Side-chain replacements in a minibinder against a Marinobacterium nuclear transport factor 2 family protein

Target sequence: MSNHITRDLISELELQRYQAMREADTDTLDKLLAADLSYTHSDGVTDSKRSYLQGVQAGKWKYRHIECQDHDIRIFGELAVITGNIQIDVDIEGIATHLNCRFLCIWQQMPDGWKLLAWQACRRLNESQ

Starting binder sequence: GLSPEEREELEEQREKQFQKYTDFLEDIARDAAESKDPASSKALRNQLIAALKGMANDENFEEHFEKLKAQR

The predicted pose of the binder on its target:
């Protein structure tokens, strides 16, 4: 599969993940997340796949809007490295929060599809923090 | 507090640090993709995950970054 087709597929999976986050659709998230996921939030806290899904299920994070402003997708065989800027409106434990972040994430191709292996966001300093 | 000039310098410095992490991660991803040895591929993936976790805790960027490079 050529890299432009693979980048389009990854972009679609990112949109599916954002929609699942907005809907608290843990069944869809379970299919999109790698078993050994490392999910690091912009406050520095790292969740596993299990603890992230438990938090979504419990309503710890209620995503209202997710907008990837830009991104760059680089393909390295079975790995995709993505960097970009993202804005997220999310209720965190009931508190309405706006996040403006620089992010990096990794997707890995596995026998049953591409899965998110790692996510890292850092809040930007000069605009919204 | 920071002056506007100091804030801009800090933001630029953080973007340079982000780019160093990104370049390092891409080198690991490239090596993992080209490796024919499954043990090497797993080790490189583990380094990739460790590097991402280190970005979240980069109060001492240079020390953490050198530690990541030494693990490779």
């Amino acid at each position: 599969m050529s890299n432009h087709i693979t980048r389009d597929l990854i972009s679609e999976l990112e949109l599916q993940r954002y929609q699942a986050m907005r809907e608290a659709d843990t069944d869809t998230l379970d299919k999109l997340l790698a078993a050994d996921l490392s999910y690091t939030h912009s406050d520095g806290v790292t969740d596993s796949k299990r603890s992230y899904l438990q938090g979504v299920q419990a309503g710890k994070w209620k995503y209202r809007h997710i907008e990837c402003q830009d991104h760059d997708i680089r393909i390295f065989g079975e790995l995709a490295v993505i960097t970009g800027n993202i804005q997220i409106d999310v209720d965190i434990e009931g508190i309405a929060t706006h996040l403006n972040c620089r992010f990096l994430c990794i997707w890995q191709q596995m026998p049953d599809g591409w899965k998110l292996l790692a996510w890292q966001a850092c809040r930007r300093l000069n605009e919204s923090q | 507090g920071l002056s506007p000039e100091e804030r801009e310098e800090l933001e630029e410095q953080r973007e340079k640090q982000f780019q160093k992490y990104t370049d390092f991660l891409e080198d690991i991803a490239r090596d993992a993709a080209e490796s024919k040895d499954p043990a090497s591929s797993k080790a490189l993936r583990n380094q990739l995950i460790a590097a991402l976790k280190g970005m979240a805790n980069d109060e001492n960027f240079e020390e953490h970054f050198e530690k990541l490079k030494a693990q490779r």

All structures and outcomes described here were predicted computationally, and none was tested experimentally.

The first candidate was R7K/A33V. In the binder's first helix, R7 touched target N126 and A33 lay against target F76. Introducing the pair greatly decreased predicted affinity, so the starting design remained the baseline. K7 only grazed N126, and although V33 still met F76, binder E26 lost target V81. The branched valine may have unsettled the helix.

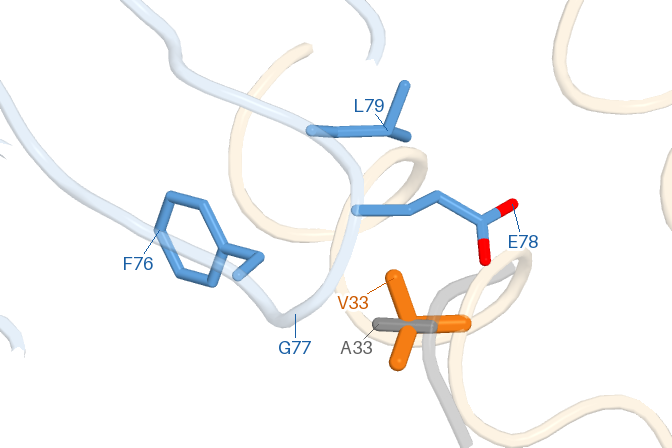
A33V beside target F76 and L79, with the old side chain gray, the new one orange and target residues blue. These views use one predicted model apiece and draw its polar contacts as dashes; some don't hold up in repeat predictions, and the text doesn't count them.

E15Q/L48Y altered binder E15, salt-bridged to target R102, and second-helix L48, which rested on target I106. With these replacements, the binder was predicted to grip far worse. No reliable binding arrangement emerged; the lost charge, the bulky tyrosine or both could have been responsible.

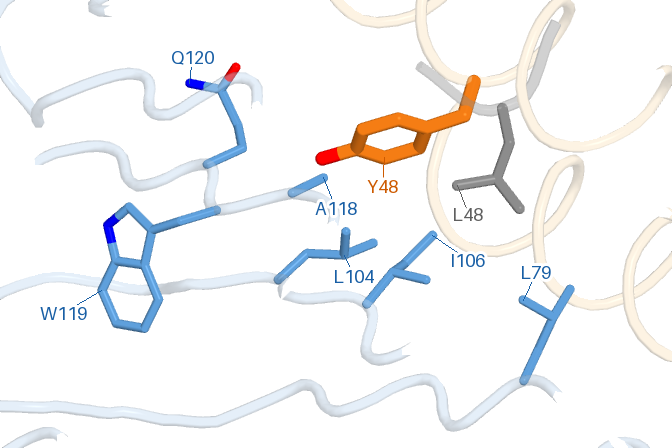
L48Y near target L79, L104 and I106.

In R14M/L52V/E59L, binder R14 had hydrogen-bonded to the target R123 backbone and touched L125, binder L52 had met target L104 and A118, and binder E59 had no steady partner. As a result of the replacements, predicted affinity increased, and this candidate became the baseline. M14 and L59 both reached target C122, V52 kept A118, and binder L48 gained target L79 and L117. Nonpolar packing around C122 plausibly helped, although no replacement was tested alone.

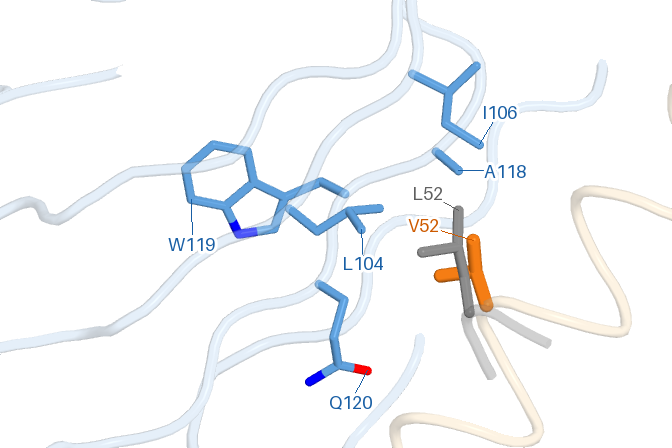
L52V near target L104, I106 and A118.

F18Q/A43R/K53A changed binder F18, which lay across target strand residues T83, R102, F103 and L104. Binder A43 lacked a steady contact, and K53 skimmed target S38 and T46. When these replacements were applied, modelled binding weakened sharply. The binder could not be placed reliably, perhaps because glutamine could not reproduce the ring's broad packing.

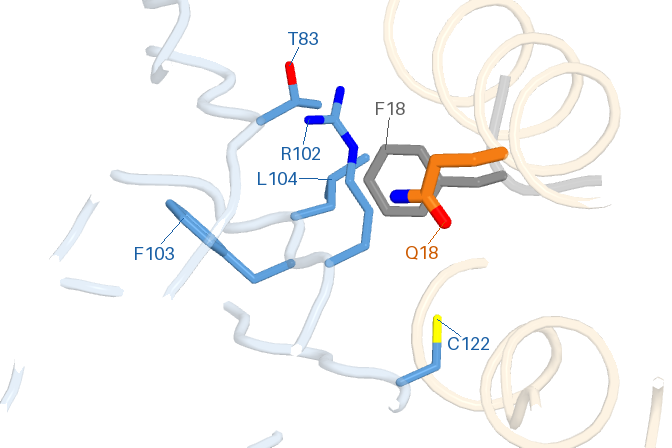
F18Q beside target T83, R102, F103 and L104.

F18D/R45T replaced the same phenylalanine along with binder R45, which paired with target D36 and touched Q108 and L117. For this candidate, predicted binding got much worse, and the bound geometry was uncertain. Both a charge against nonpolar L104 and removal of the salt bridge were plausible costs.

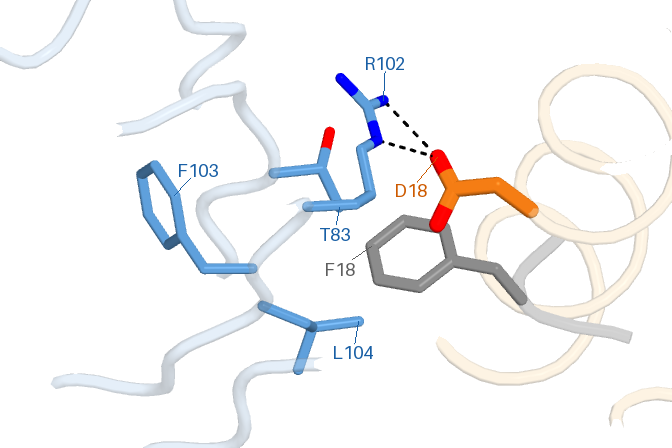
F18D beside target T83, R102, F103 and L104.

L10N/M55F involved binder L10, against target L125, and binder M55, against target L104 and Q120. Introducing them decreased computed affinity. Both new residues kept those partners, but the binder shifted, and its A56 lost a backbone hydrogen bond to target Q120. The rigid ring may have fitted less easily than methionine, while asparagine offered L125 less nonpolar surface.

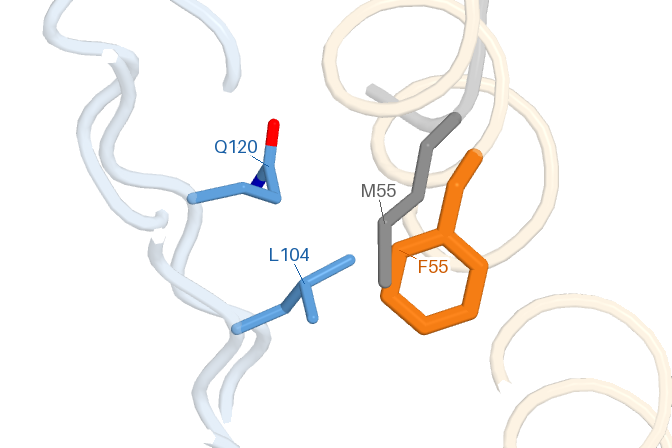
M55F beside target L104 and Q120.

In E11W/S40H/L48W, binder E11 had salt-bridged target R124 and hydrogen-bonded to the L125 backbone. Binder S40 had no regular partner, and L48 sat among target L79, I106 and L117. With these replacements, the expected grip was far worse. No dependable complex was obtained, possibly because the tryptophans crowded sites occupied by smaller residues.

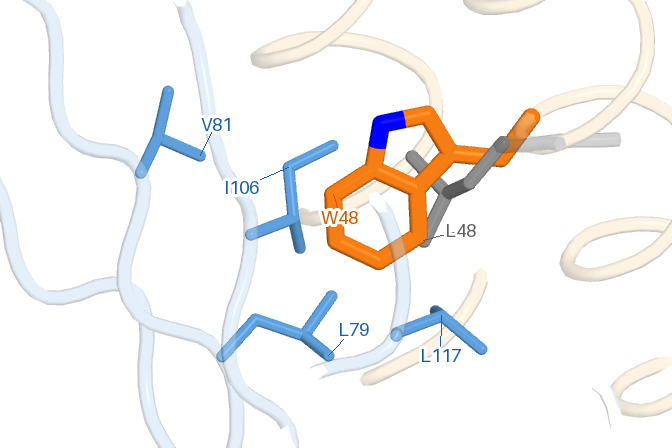
L48W among target L79, V81, I106 and L117.

R7A/L10K/M14L affected the first helix, where R7 and L10 touched target L125 and M14 touched target C122. As a result, predicted affinity decreased. K10 still met L125, but A7 only brushed it, and L14 made marginal contact with target C122 and R123. Shorter side chains at binder positions 7 and 14 may have loosened this end.

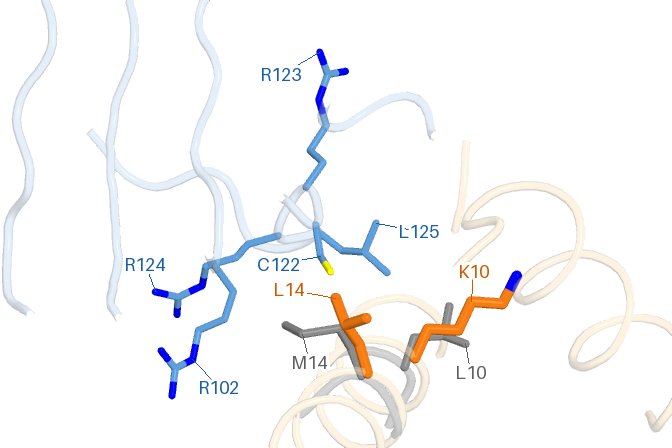
M14L and L10K near target C122, R123 and L125.

E15A/A33K replaced the binder's salt-bridge partner for target R102 and its alanine on target F76. When it was applied, modelled binding weakened. A15 scarcely reached R102, while K33 touched target F76 and G77. Binder E11 now paired with R102, apparently without offsetting the changes, which included loss of the backbone bond to target Q120.

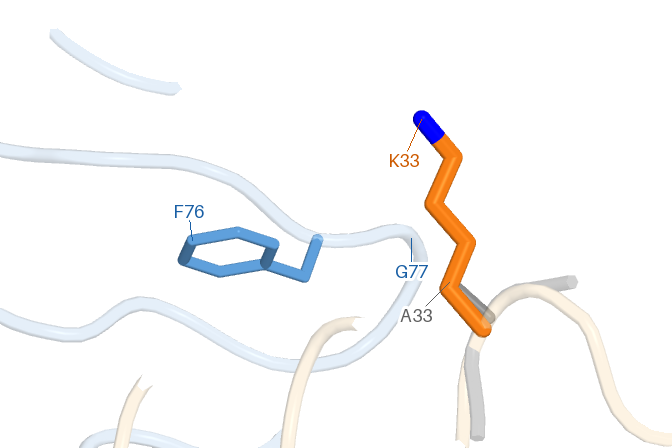
A33K beside target F76 and G77.

E15K/E26L/A56E again changed the partner of target R102. Binder E26 had salt-bridged target R74 and touched F76 and V81, while binder A56 met target T40 and bonded to Q120. Here, predicted binding got much worse. L26 kept its neighbors and E56 added a hydrogen bond to target T46, but K15 lay against R102. Replacing attraction with like charges there was a likely contributor.

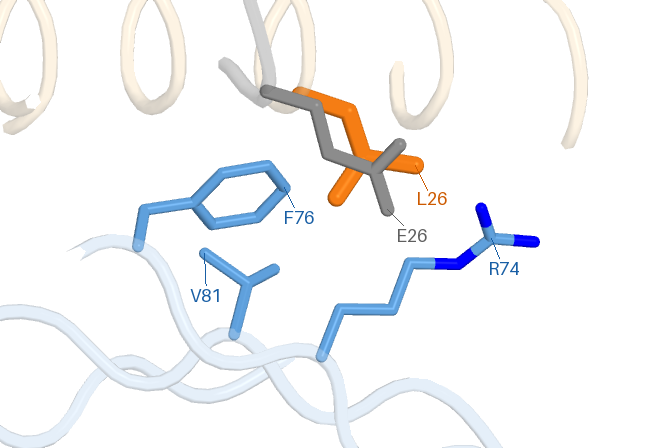
E26L beside target R74, F76 and V81.

In T22F/M55W/A56H, binder T22 had touched target T83 and L104, M55 target L104 and Q120, and A56 target T40 and Q120. Introducing these rings greatly decreased predicted affinity. H56 gained target G44, but neither F22 nor W55 retained L104, and binder F18 lost target F103. The added bulk probably kept the helices from seating closely.

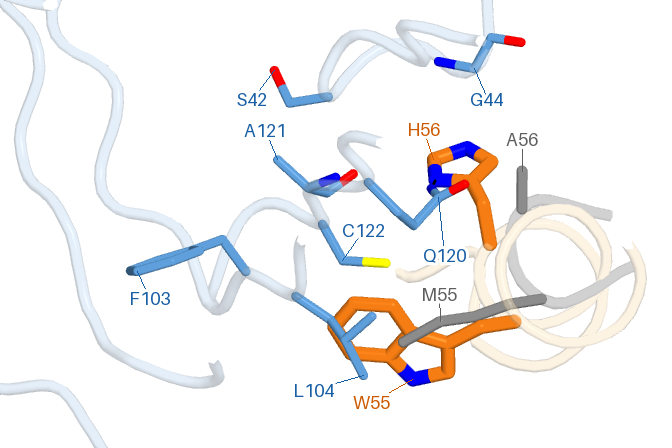
A56H and M55W near target G44, L104 and Q120.

F18Q/E26P changed the binder's ring over target L104 and its partner for target R74. With this pair, the computed grip was far worse, and no trustworthy placement was found. Proline could have distorted the first helix, but every candidate lacking F18 had behaved similarly, suggesting that the ring mattered.

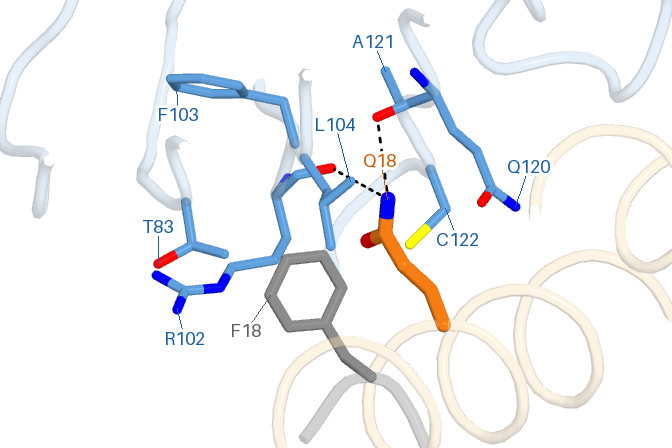
F18Q near target T83, R102, F103 and L104.

E26F/L44V replaced the same glutamate along with binder L44, which grazed target L79. Predicted affinity held after these replacements, and the baseline was kept. F26 lay against target R74, F76 and V81, while V44 remained peripheral. Aromatic packing apparently could stand in for the salt bridge.

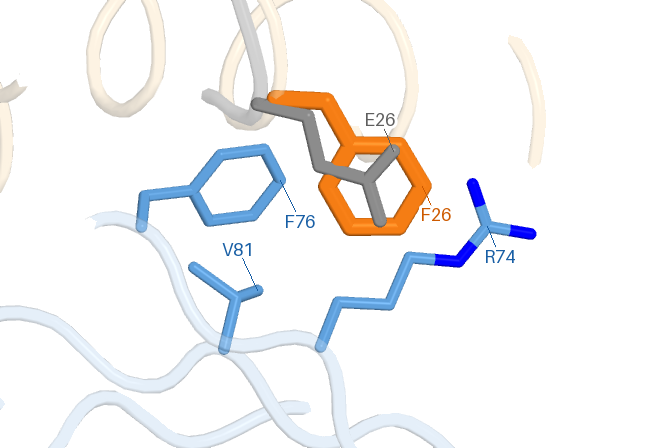
E26F beside target R74, F76 and V81.

S41K/A56G altered second-helix S41, which lacked a steady partner, and A56, which touched target T40 and Q120. When it was applied, modelled binding strengthened, and this candidate became the baseline. K41 formed a salt bridge with target E78. G56 gave up T40 but kept the backbone bond to Q120, and binder V52 gained target L104. The new charge pair, closer seating allowed by glycine, or both may have helped.

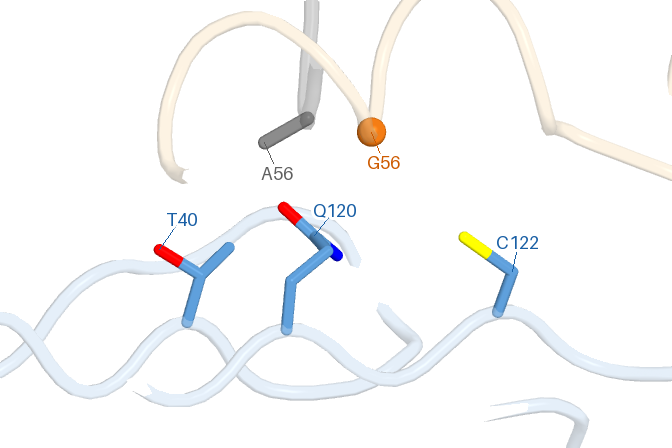
A56G near target T40, Q120 and C122.

A32F/N60K changed binder A32, at the fringe of target E78 and L79, and binder loop residue N60, which had no lasting contact. Predicted binding stayed about where it was, and the pair was not adopted. F32 packed against E78 and L79 while K60 stayed free, suggesting that extra contact at this edge added little.

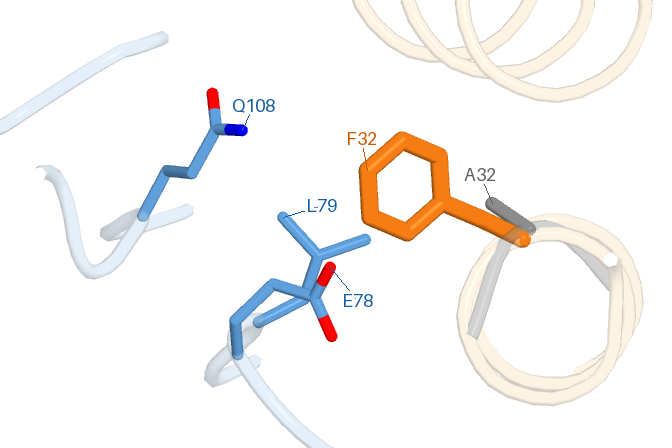
A32F near target E78, L79 and Q108.

E11Q/A32F/N46Q combined that edge replacement with changes to binder E11, which paired with target R124 and touched L125, and the binder's unengaged N46. Introducing them left predicted affinity essentially unchanged, and the baseline stood. Q11 hydrogen-bonded to the L125 backbone, F32 met target L79, and Q46 brushed target D36. These contacts may have balanced the lost salt bridge.

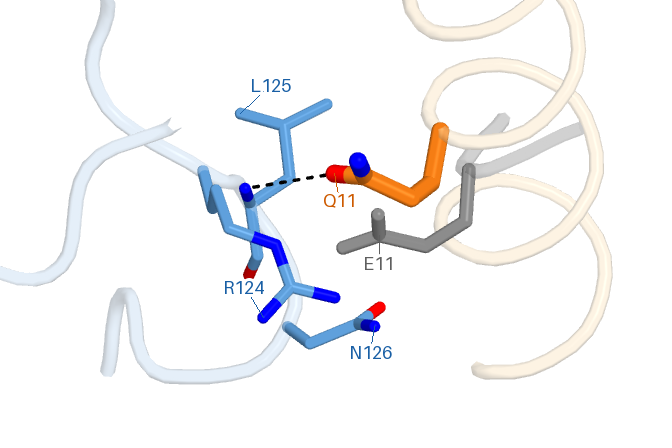
E11Q beside target R124, L125 and N126.

E26Y/I49S replaced the binder's partner for target R74 and its isoleucine on target L117. With these, the binder was expected to grip about the same, and neither was retained. Y26 hydrogen-bonded to target D72 and R74 while covering F76 and V81, and S49 still touched L117. An aromatic residue again seemed an adequate substitute for glutamate.

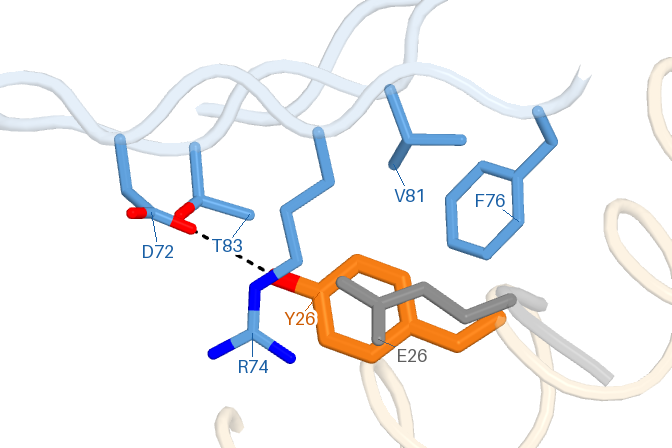
E26Y near target D72, R74, F76 and V81.

E11L/E26K replaced the binder glutamates paired with target R124 and R74. As a result, predicted affinity fell steeply. L11 touched target R123 and L125, and K26 bonded to target D72 and T83 but sat close to positively charged R74. The binder shifted, and its E15 lost the salt bridge to target R102. Repulsion and the loss of polar anchoring at position 11 may both have contributed.

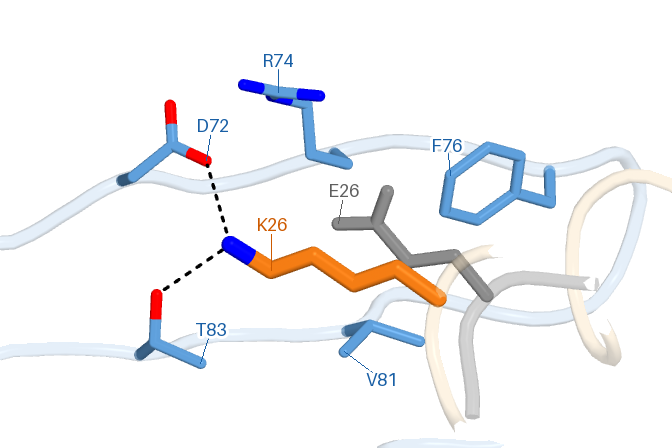
E26K near target D72, R74 and T83.

The best design carried R14M/S41K/L52V/A56G/E59L and was predicted to bind far better than the starting design, with a confidently modelled interface.

Final binder sequence: GLSPEEREELEEQMEKQFQKYTDFLEDIARDAAESKDPASKKALRNQLIAAVKGMGNDLNFEEHFEKLKAQR

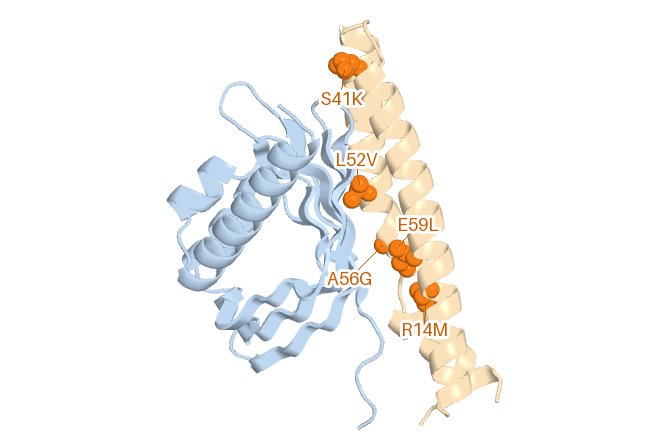
The final complex, with the target pale blue, the binder pale orange and side chains differing from the start shown as orange spheres.

Overall, the predictions favored close nonpolar packing on the target's strands, although every replacement was assessed in combination. Binder F18 supplied an aromatic ring over target T83 and R102 to L104. Binder T22, L25, L48, V52 and M55 supplied modest or flexible side chains around target L104 and I106, and G56 held a backbone bond to target Q120. Nonpolar residues at binder positions 14 and 59 accompanied a predicted gain, though their contacts with target C122 were not evident in the final model. Binder F61, E62 and F65, never varied, met the target's R123 to L125 loop.

Around this core, the predictions favored complementary charges: binder E15 against target R102, K41 against target E78, and R45 against target D36. Binder position 11 accepted glutamate or glutamine, and position 26 glutamate, phenylalanine or tyrosine. They disfavored candidates that removed F18 or E15, put lysine at 15 or 26, placed proline in the first helix, or enlarged binder positions 22, 33, 48, 55 or 56.